The starting design was a 93-residue minibinder that laid its third and fourth helices across strands and loops of NirD, the small subunit of a bacterial nitrite reductase. All structures were computed, and every statement about binding is a prediction from a modeled interface, not a measurement.

Target sequence: MNAVVSESNDWLEIGKIEDIPKLGSRVVKRAEGDIAIFRNSDNEVFALLNRCPHKGGPLSEGIVYGKTVTCPMHNWCLGLNNGEAVAPDEGCTPTYPIKIEGEKVFLSLQQQNDCEAETE

Starting design: GPAARAKRELRRALRRLQREDDPERIAEIVAEIIGALERLVRADPGSRELRRERVVWKHFAEALRDVAGKPDEYRILLAFVRRNARRKLEELQ

Predicted starting complex, target first:
Amino acid sequence: MNAVVSESNDWLEIGKIEDIPKLGSRVVKRAEGDIAIFRNSDNEVFALLNRCPHKGGPLSEGIVYGKTVTCPMHNWCLGLNNGEAVAPDEGCTPTYPIKIEGEKVFLSLQQQNDCEAETE
Amino acid sequence: GPAARAKRELRRALRRLQREDDPERIAEIVAEIIGALERLVRADPGSRELRRERVVWKHFAEALRDVAGKPDEYRILLAFVRRNARRKLEELQ
């Protein structure tokens, strides 16, 4: 069975695109780790674990532009599309699939990238 | 020395960024910040921190330029950039 067959069980409706501040984020609270949902100037939406790979900084409070968020604690830049730190830094944070249907935003908790997130 | 001078220029530009409201002048101040960071990187090429700051400020410059025609987005982004600058000033004390 491929992932396409189970799509509806994999997708959580988390609200509408307008619920996400432009150039900002909303946080989806979870016991397993909060997920930050970002919206850029072009209304693209991205989901990352709300934890910078450096020292756990809250990415949801970061500067969002294009496909990048800059963590407010130590200025690590992460790619919103892949969760990877931009050079010169190294590291990553989990990303999660987003689907937009009309105004509605859907989140999958099936991690999208190959990141094995560690703190340190 | 040249590194000490570049650091003073960086602090001065970061302070000016807090007060300037004209987008063209803000763009000039951000360019001064990048220039100072370039000189600091040349003086200490192994510093990941300095190279990171250079990347960040180039990103801020591009971001502010791209939303210059969108006043609400510009204001939001500038506020974030100014907060970042203020934190850096505190680190440089």
């Amino acid at each position: 069975m491929n992932a396409v067959v189970s799509e509806s069980n994999d997708w959580l409706e988390i609200g509408k695109i307008e619920d996400i501040p432009k150039l900002g984020s909303r946080v989806v609270k979870r016991a397993e780790g909060d997920i930050a949902i970002f919206r850029n100037s072009d209304n693209e939406v991205f989901a990352l674990l709300n934890r910078c790979p450096h020292k756990g900084g809250p990415l949801s409070e970061g500067i969002v532009y294009g496909k990048t968020v800059t963590c407010p604690m130590h200025n690590w830049c992460l790619g919103l599309n892949n969760g990877e730190a931009v050079a010169p830094d190294e590291g990553c944070t989990p990303t999660y699939p987003i689907k937009i249907e009309g105004e509605k935003v859907f989140l999958s908790l099936q991690q999208q990238n190959d990141c094995e997130a560690e703190t340190e | 020395g040249p590194a000490a001078r570049a650091k003073r220029e960086l602090r001065r530009a970061l302070r000016r960024l807090q007060r300037e409201d004209d987008p063209e002048r803000i763009a000039e101040i951000v360019a001064e910040i990048i220039g100072a960071l370039e000189r600091l990187v040349r003086a200490d090429p192994g510093s990941r921190e300095l190279r990171r700051e250079r990347v960040v400020w180039k990103h801020f410059a591009e971001a502010l330029r791209d939303v210059a025609g969108k006043p609400d987005e510009y204001r939001i982004l500038l506020a974030f950039v100014r907060r970042n600058a203020r934190r850096k000033l505190e680190e440089l004390q």

On helix 3, binder Arg52 paired with target Asp89, Glu53 and Val56 met target Asn75, and His59, Glu62, Ala63 and Asp66 surrounded target Tyr65. Helix 4 ran from binder Glu73, beside target Lys22 and Leu23, through Phe80, against target Ile63, to Asn84, which hydrogen-bonded to target Asn75.

Trial 1 made H59F, and predicted affinity was higher. On helix 3, the histidine had contacted target Tyr65 and Thr68, whereas the phenylalanine kept only Thr68. The contacts alone do not explain the gain, though a less polar ring may have suited this strand surface. The edit entered the baseline.

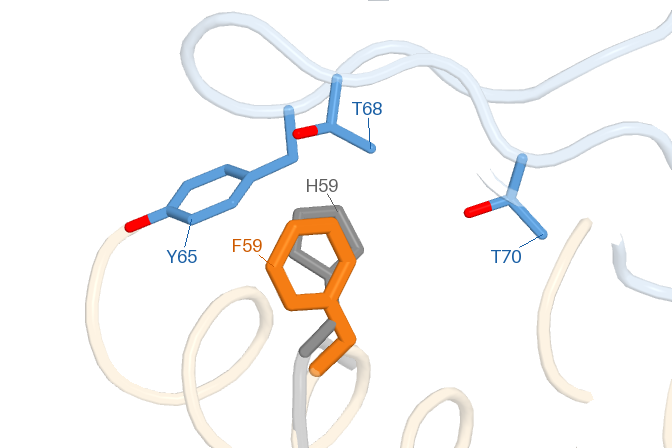
H59F beside target Tyr65, Thr68 and Thr70, with the old side chain gray, the new one orange and target residues blue. Dashes in these pictures mark polar contacts in a single prediction; the text counts only contacts that most of the models share.

With R52N, trial 2 was predicted to bind far more weakly than the baseline. The arginine had lain against target Asn75, Trp76 and Pro88 while forming a salt bridge with Asp89. The shorter, neutral asparagine hydrogen-bonded to Asp89 and the Asn75 backbone but lost Trp76. Binder Arg48 took up a salt bridge with Asp89, which apparently could not compensate.

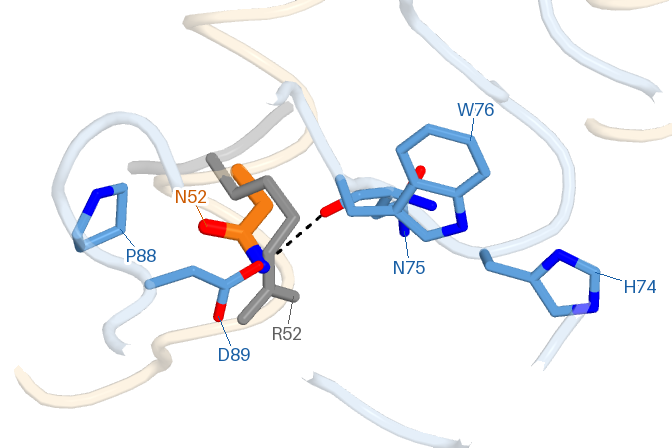
R52N among target Asn75, Trp76, Pro88 and Asp89.

In trial 3, D66E left predicted affinity about the same. The helix 3 aspartate had touched and hydrogen-bonded to target Tyr65, while the longer glutamate found no stable partner. That bond therefore seemed to contribute little, and the baseline kept Asp66.

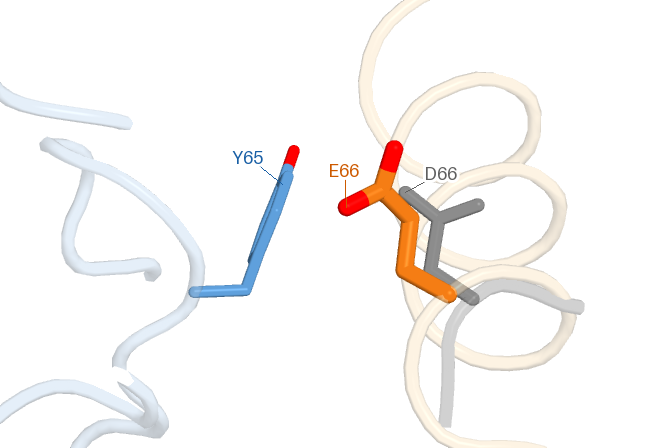
D66E next to target Tyr65.

V56T, in trial 4, was inferior by the score. Like the valine, the threonine rested against target Asn75, and it added a hydrogen bond to that residue's backbone; binder Phe60 also gained contact with target Thr70. The cost of burying a hydroxyl at this helix 3 site may have outweighed these additions.

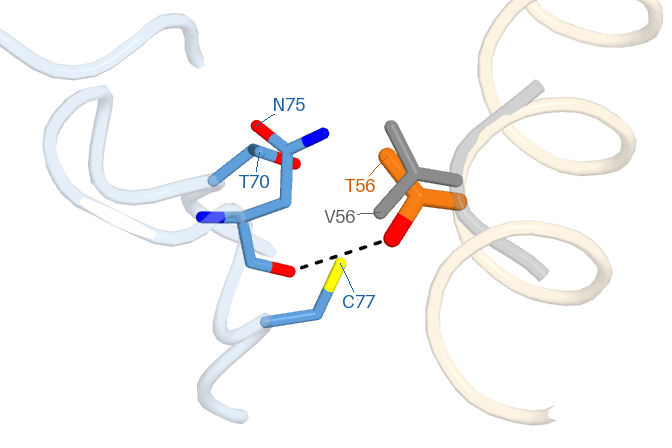
V56T with target Thr70, Asn75 and Cys77.

Trial 5 introduced N84P, and predicted affinity was far lower. The asparagine's hydrogen bond to target Asn75 gave way to glancing contact with Ile63 and Asn75. Binder Phe60 gained target Ile63, but binder Glu62 lost target Tyr65, and binder Lys70 and Glu73 lost hydrogen bonds to target Ser41. Proline lacks the backbone NH that a helix needs, so a distorted helix 4 could explain such distant changes.

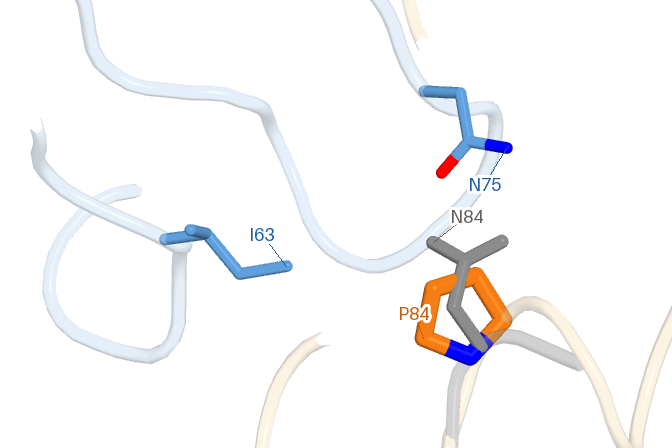
N84P near target Ile63 and Asn75.

The A63L design of trial 6 was far inferior by the score. The helix 3 alanine had sat against target Tyr65, and with leucine the binder could not be placed reliably. There were thus no trustworthy new contacts to interpret, although crowding by the larger side chain is plausible.

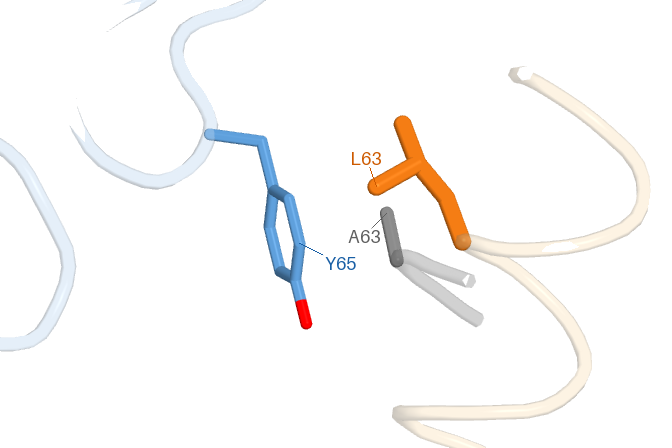
A63L beside target Tyr65.

The V67Y design of trial 7 was predicted to bind far more tightly. Near the end of helix 3, the valine had made no lasting contact, whereas the tyrosine reached target Leu23, Ser41 and Tyr65. Its large ring probably filled space that valine had left open, more than offsetting the loss of contact between binder Leu77 and target Ile63. The baseline became H59F+V67Y.

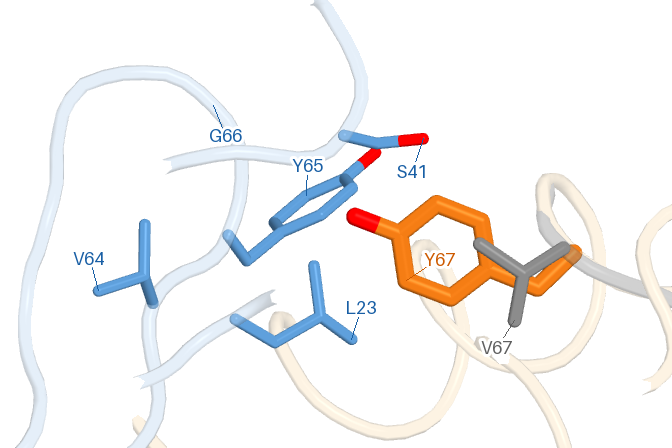
V67Y among target Leu23, Ser41 and Tyr65.

Trial 8 tested F59Y and was level with the baseline by the score. Both rings contacted target Thr68 and Cys77, the latter now being within reach of binder Phe59. The added hydroxyl made no hydrogen bond to the target, and the edit was not kept.

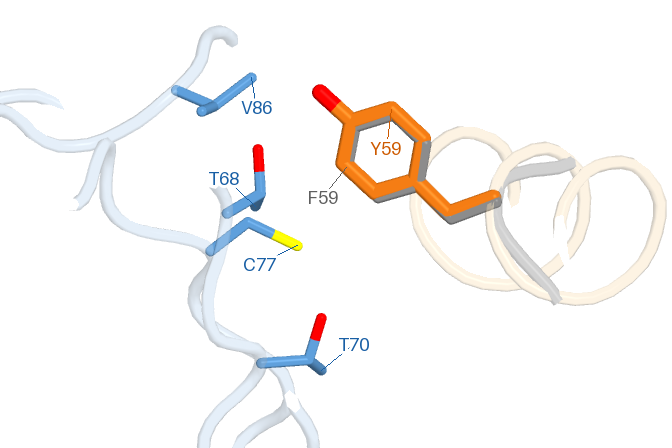
F59Y with target Thr68, Thr70, Cys77 and Val86.

Predicted affinity was far lower with R52H in trial 9. The histidine still touched target Asn75 and Trp76, and it hydrogen-bonded to Asp89 and the backbone of His74 and Asn75. However, the salt bridge disappeared, target Pro88 lost its contacts with binder positions 48, 51 and 52, and binder Glu53 lost its bond to Asn75. Hydrogen bonds from a shorter, mostly neutral side chain seemed a poor substitute for arginine's charge and reach.

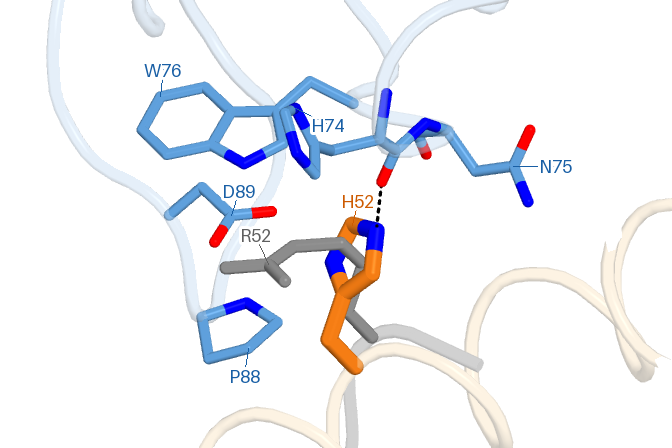
R52H among target His74, Asn75, Trp76, Pro88 and Asp89.

In trial 10, E73L was predicted to bind about as tightly as the baseline. The helix 4 glutamate had formed a salt bridge with target Lys22, touched Leu23 and hydrogen-bonded to Ser41. Leucine simply leaned against Lys22 and Leu23, while binder Tyr67 replaced binder Lys70 as a hydrogen-bond partner of Ser41. These exchanges appeared to balance, and Glu73 stayed.

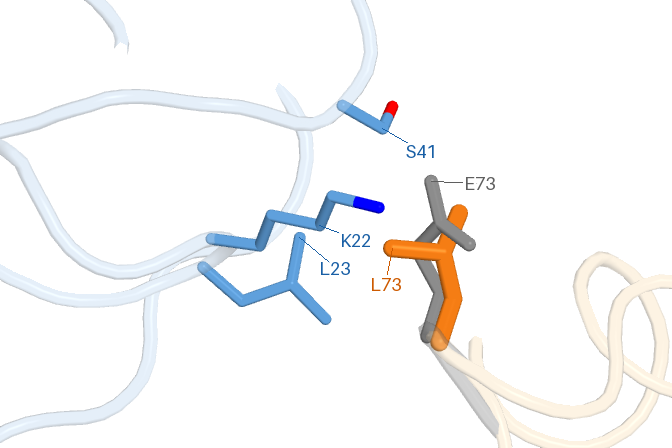
E73L beside target Lys22, Leu23 and Ser41.

A68R, in trial 11, made no appreciable difference to predicted affinity. This binder position lay in the loop between helices 3 and 4, where neither alanine nor arginine engaged the target consistently. The edit was not carried forward.

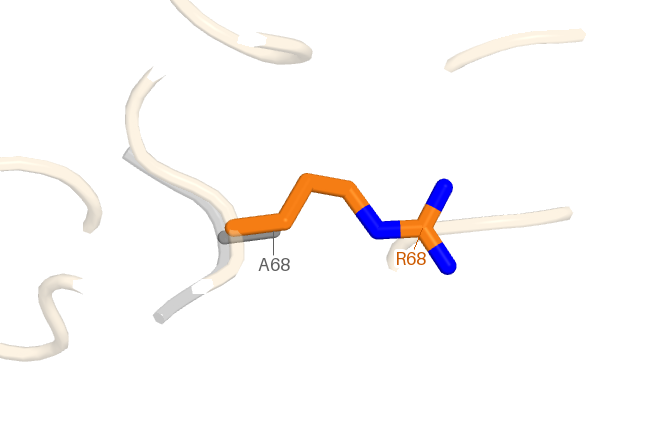
A68R, with no target residue near enough to be drawn.

Trial 12 made F80W, and predicted affinity was essentially unchanged. The helix 4 phenylalanine had covered target Gly62, Ile63 and Pro72. Tryptophan kept these, added Thr70 and hydrogen-bonded to the Glu61 backbone, while binder Glu62 gained a hydrogen bond to target Tyr65. Why these additions brought no benefit was unclear, and the baseline retained Phe80.

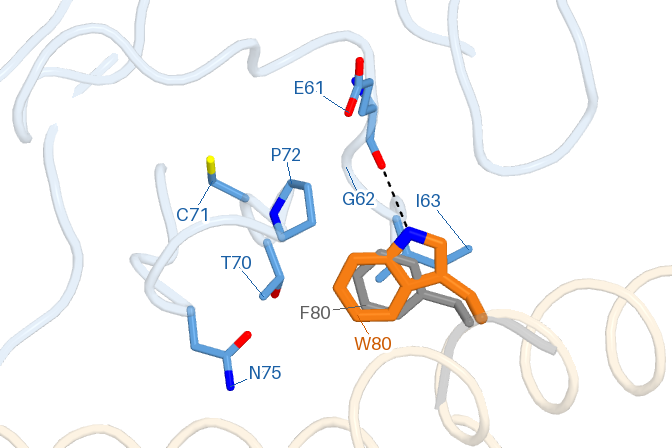
F80W with target Glu61, Gly62, Ile63, Thr70 and Pro72.

With A63V, trial 13 was far inferior by the score. As with leucine, replacing the alanine that faced target Tyr65 left no dependable model of the complex. Even a modest increase in bulk may have prevented close approach here, and valine is also less suited to a helix.

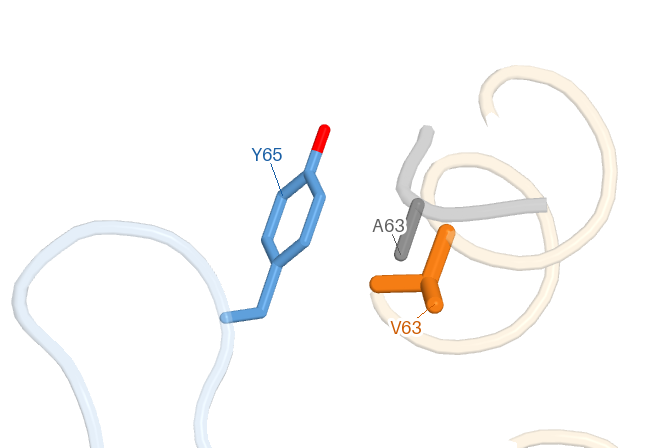
A63V next to target Tyr65.

F80R, in trial 14, was predicted to bind more weakly. The arginine kept target Ile63 and hydrogen-bonded to the Leu23 backbone, but gave up the ring's contacts with Gly62 and Pro72. Binder Phe60 and Glu73 gained contact with target Ile63 and Lys22, respectively, while binder Lys70 and Glu73 lost their bonds to target Ser41. Given the tolerance for tryptophan, this largely nonpolar patch seemed to prefer an aromatic ring to a flexible, charged chain.

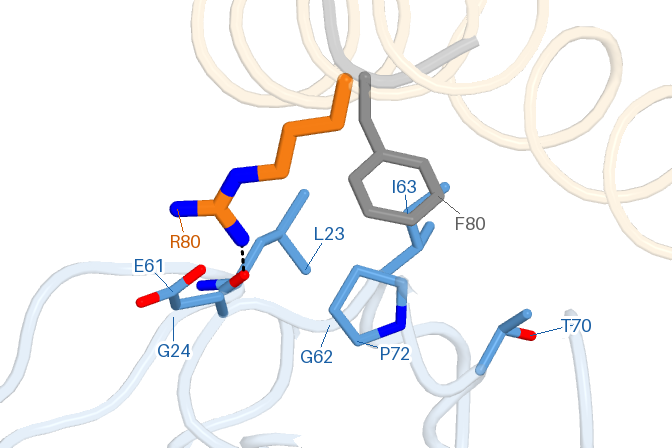
F80R near target Leu23, Gly62, Ile63 and Pro72.

Trial 15, N84Q, was comparable to the baseline by the score. Glutamine preserved the hydrogen bond to target Asn75 and also touched Pro72, bonding to its backbone. Binder Arg87 gained a hydrogen bond to the target Met73 backbone, while binder Phe59 lost target Thr68. Either amide seemed adequate on helix 4, and Asn84 remained.

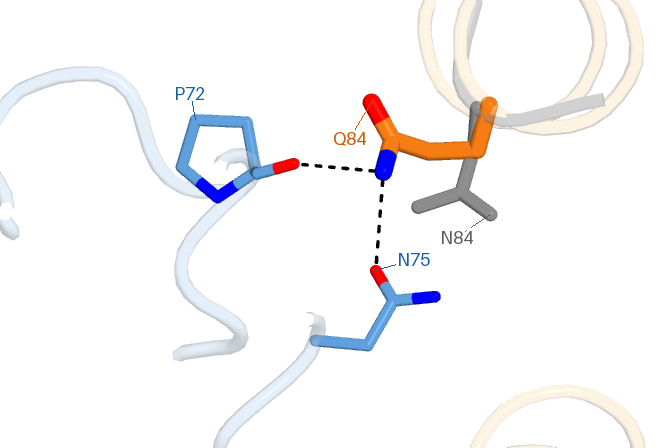
N84Q beside target Pro72 and Asn75.

Predicted affinity held roughly steady with R87H in trial 16. The helix 4 arginine had only grazed target Pro72 and Met73, and histidine made no persistent contact. There was probably little to lose at this edge of the interface, and the baseline was left as it was.

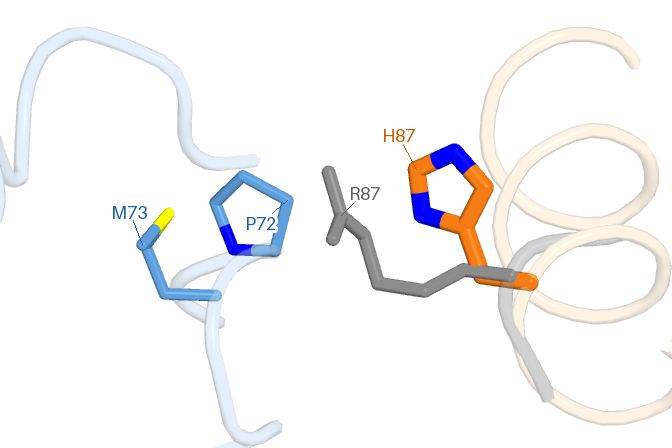
R87H near target Pro72 and Met73.

Trial 17 repeated R52N, now on H59F+V67Y, and the design was again predicted to bind far more weakly. The asparagine touched target Pro88 and hydrogen-bonded to Asp89, but lost Asn75 and Trp76; binder Glu73 made added contact with target Lys22. Every replacement of binder Arg52 had shortened the side chain and removed its salt bridge, suggesting a shared cause without separating length from charge.

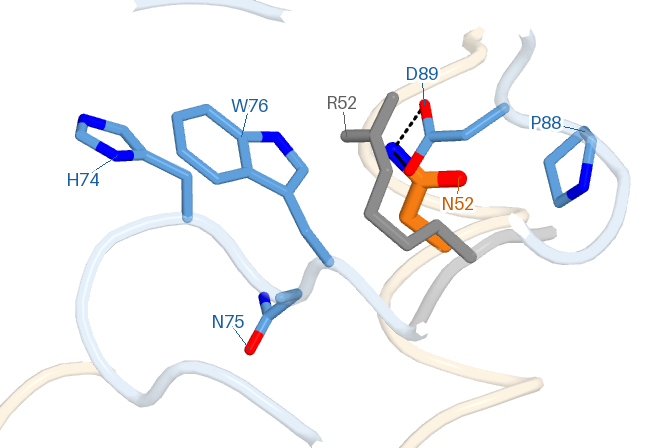
R52N with target Asn75, Trp76, Pro88 and Asp89.

In trial 18, Y67G lowered predicted affinity. Glycine kept none of the tyrosine's contacts with target Leu23, Ser41 and Tyr65. Binder Leu77 gained contact with target Leu23 and Ile63 without making up the loss. Glycine may also have loosened helix 3, but the earlier comparison with valine pointed to the value of the ring itself.

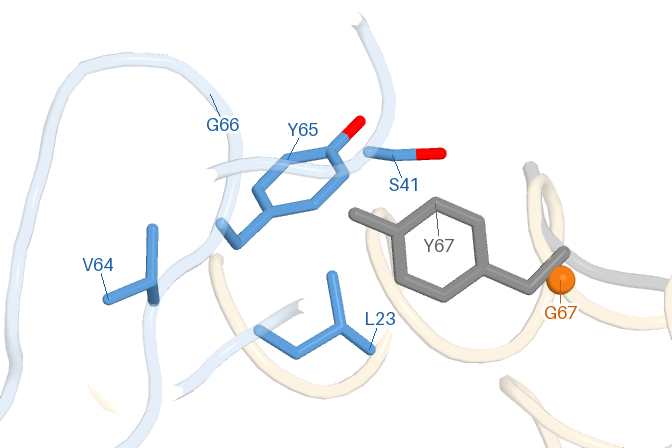
Y67G among target Leu23, Ser41 and Tyr65.

The best design overall was H59F+V67Y. It was predicted to bind far more tightly than the starting design, and its interface was modeled with confidence.

Final design: GPAARAKRELRRALRRLQREDDPERIAEIVAEIIGALERLVRADPGSRELRRERVVWKFFAEALRDYAGKPDEYRILLAFVRRNARRKLEELQ

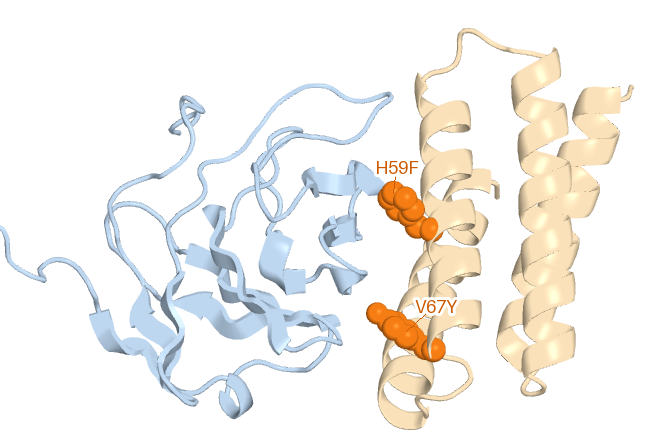
The final complex, with the target pale blue, the binder pale orange and the H59F+V67Y side chains as orange spheres.

Against this face of NirD, the predictions favored a binder anchored along helix 3. That meant arginine at binder position 52 to pair with target Asp89, phenylalanine or tyrosine at 59 against target Thr68 and Cys77, and tyrosine at 67 to span target Leu23, Ser41 and Tyr65. Between these, they favored nonpolar valine at 56 and small alanine at 63. On helix 4, they favored an aromatic ring at 80 over target Gly62, Ile63 and Pro72, and an amide at 84 bonding to target Asn75. Binder positions 66, 68, 73 and 87 each tolerated the one replacement tried. The predictions argued against shorter, neutral residues at 52, threonine at 56, added bulk at 63, loss of the ring at 67, arginine at 80 and proline at 84. Extra hydrogen bonds alone were no guarantee of higher predicted affinity.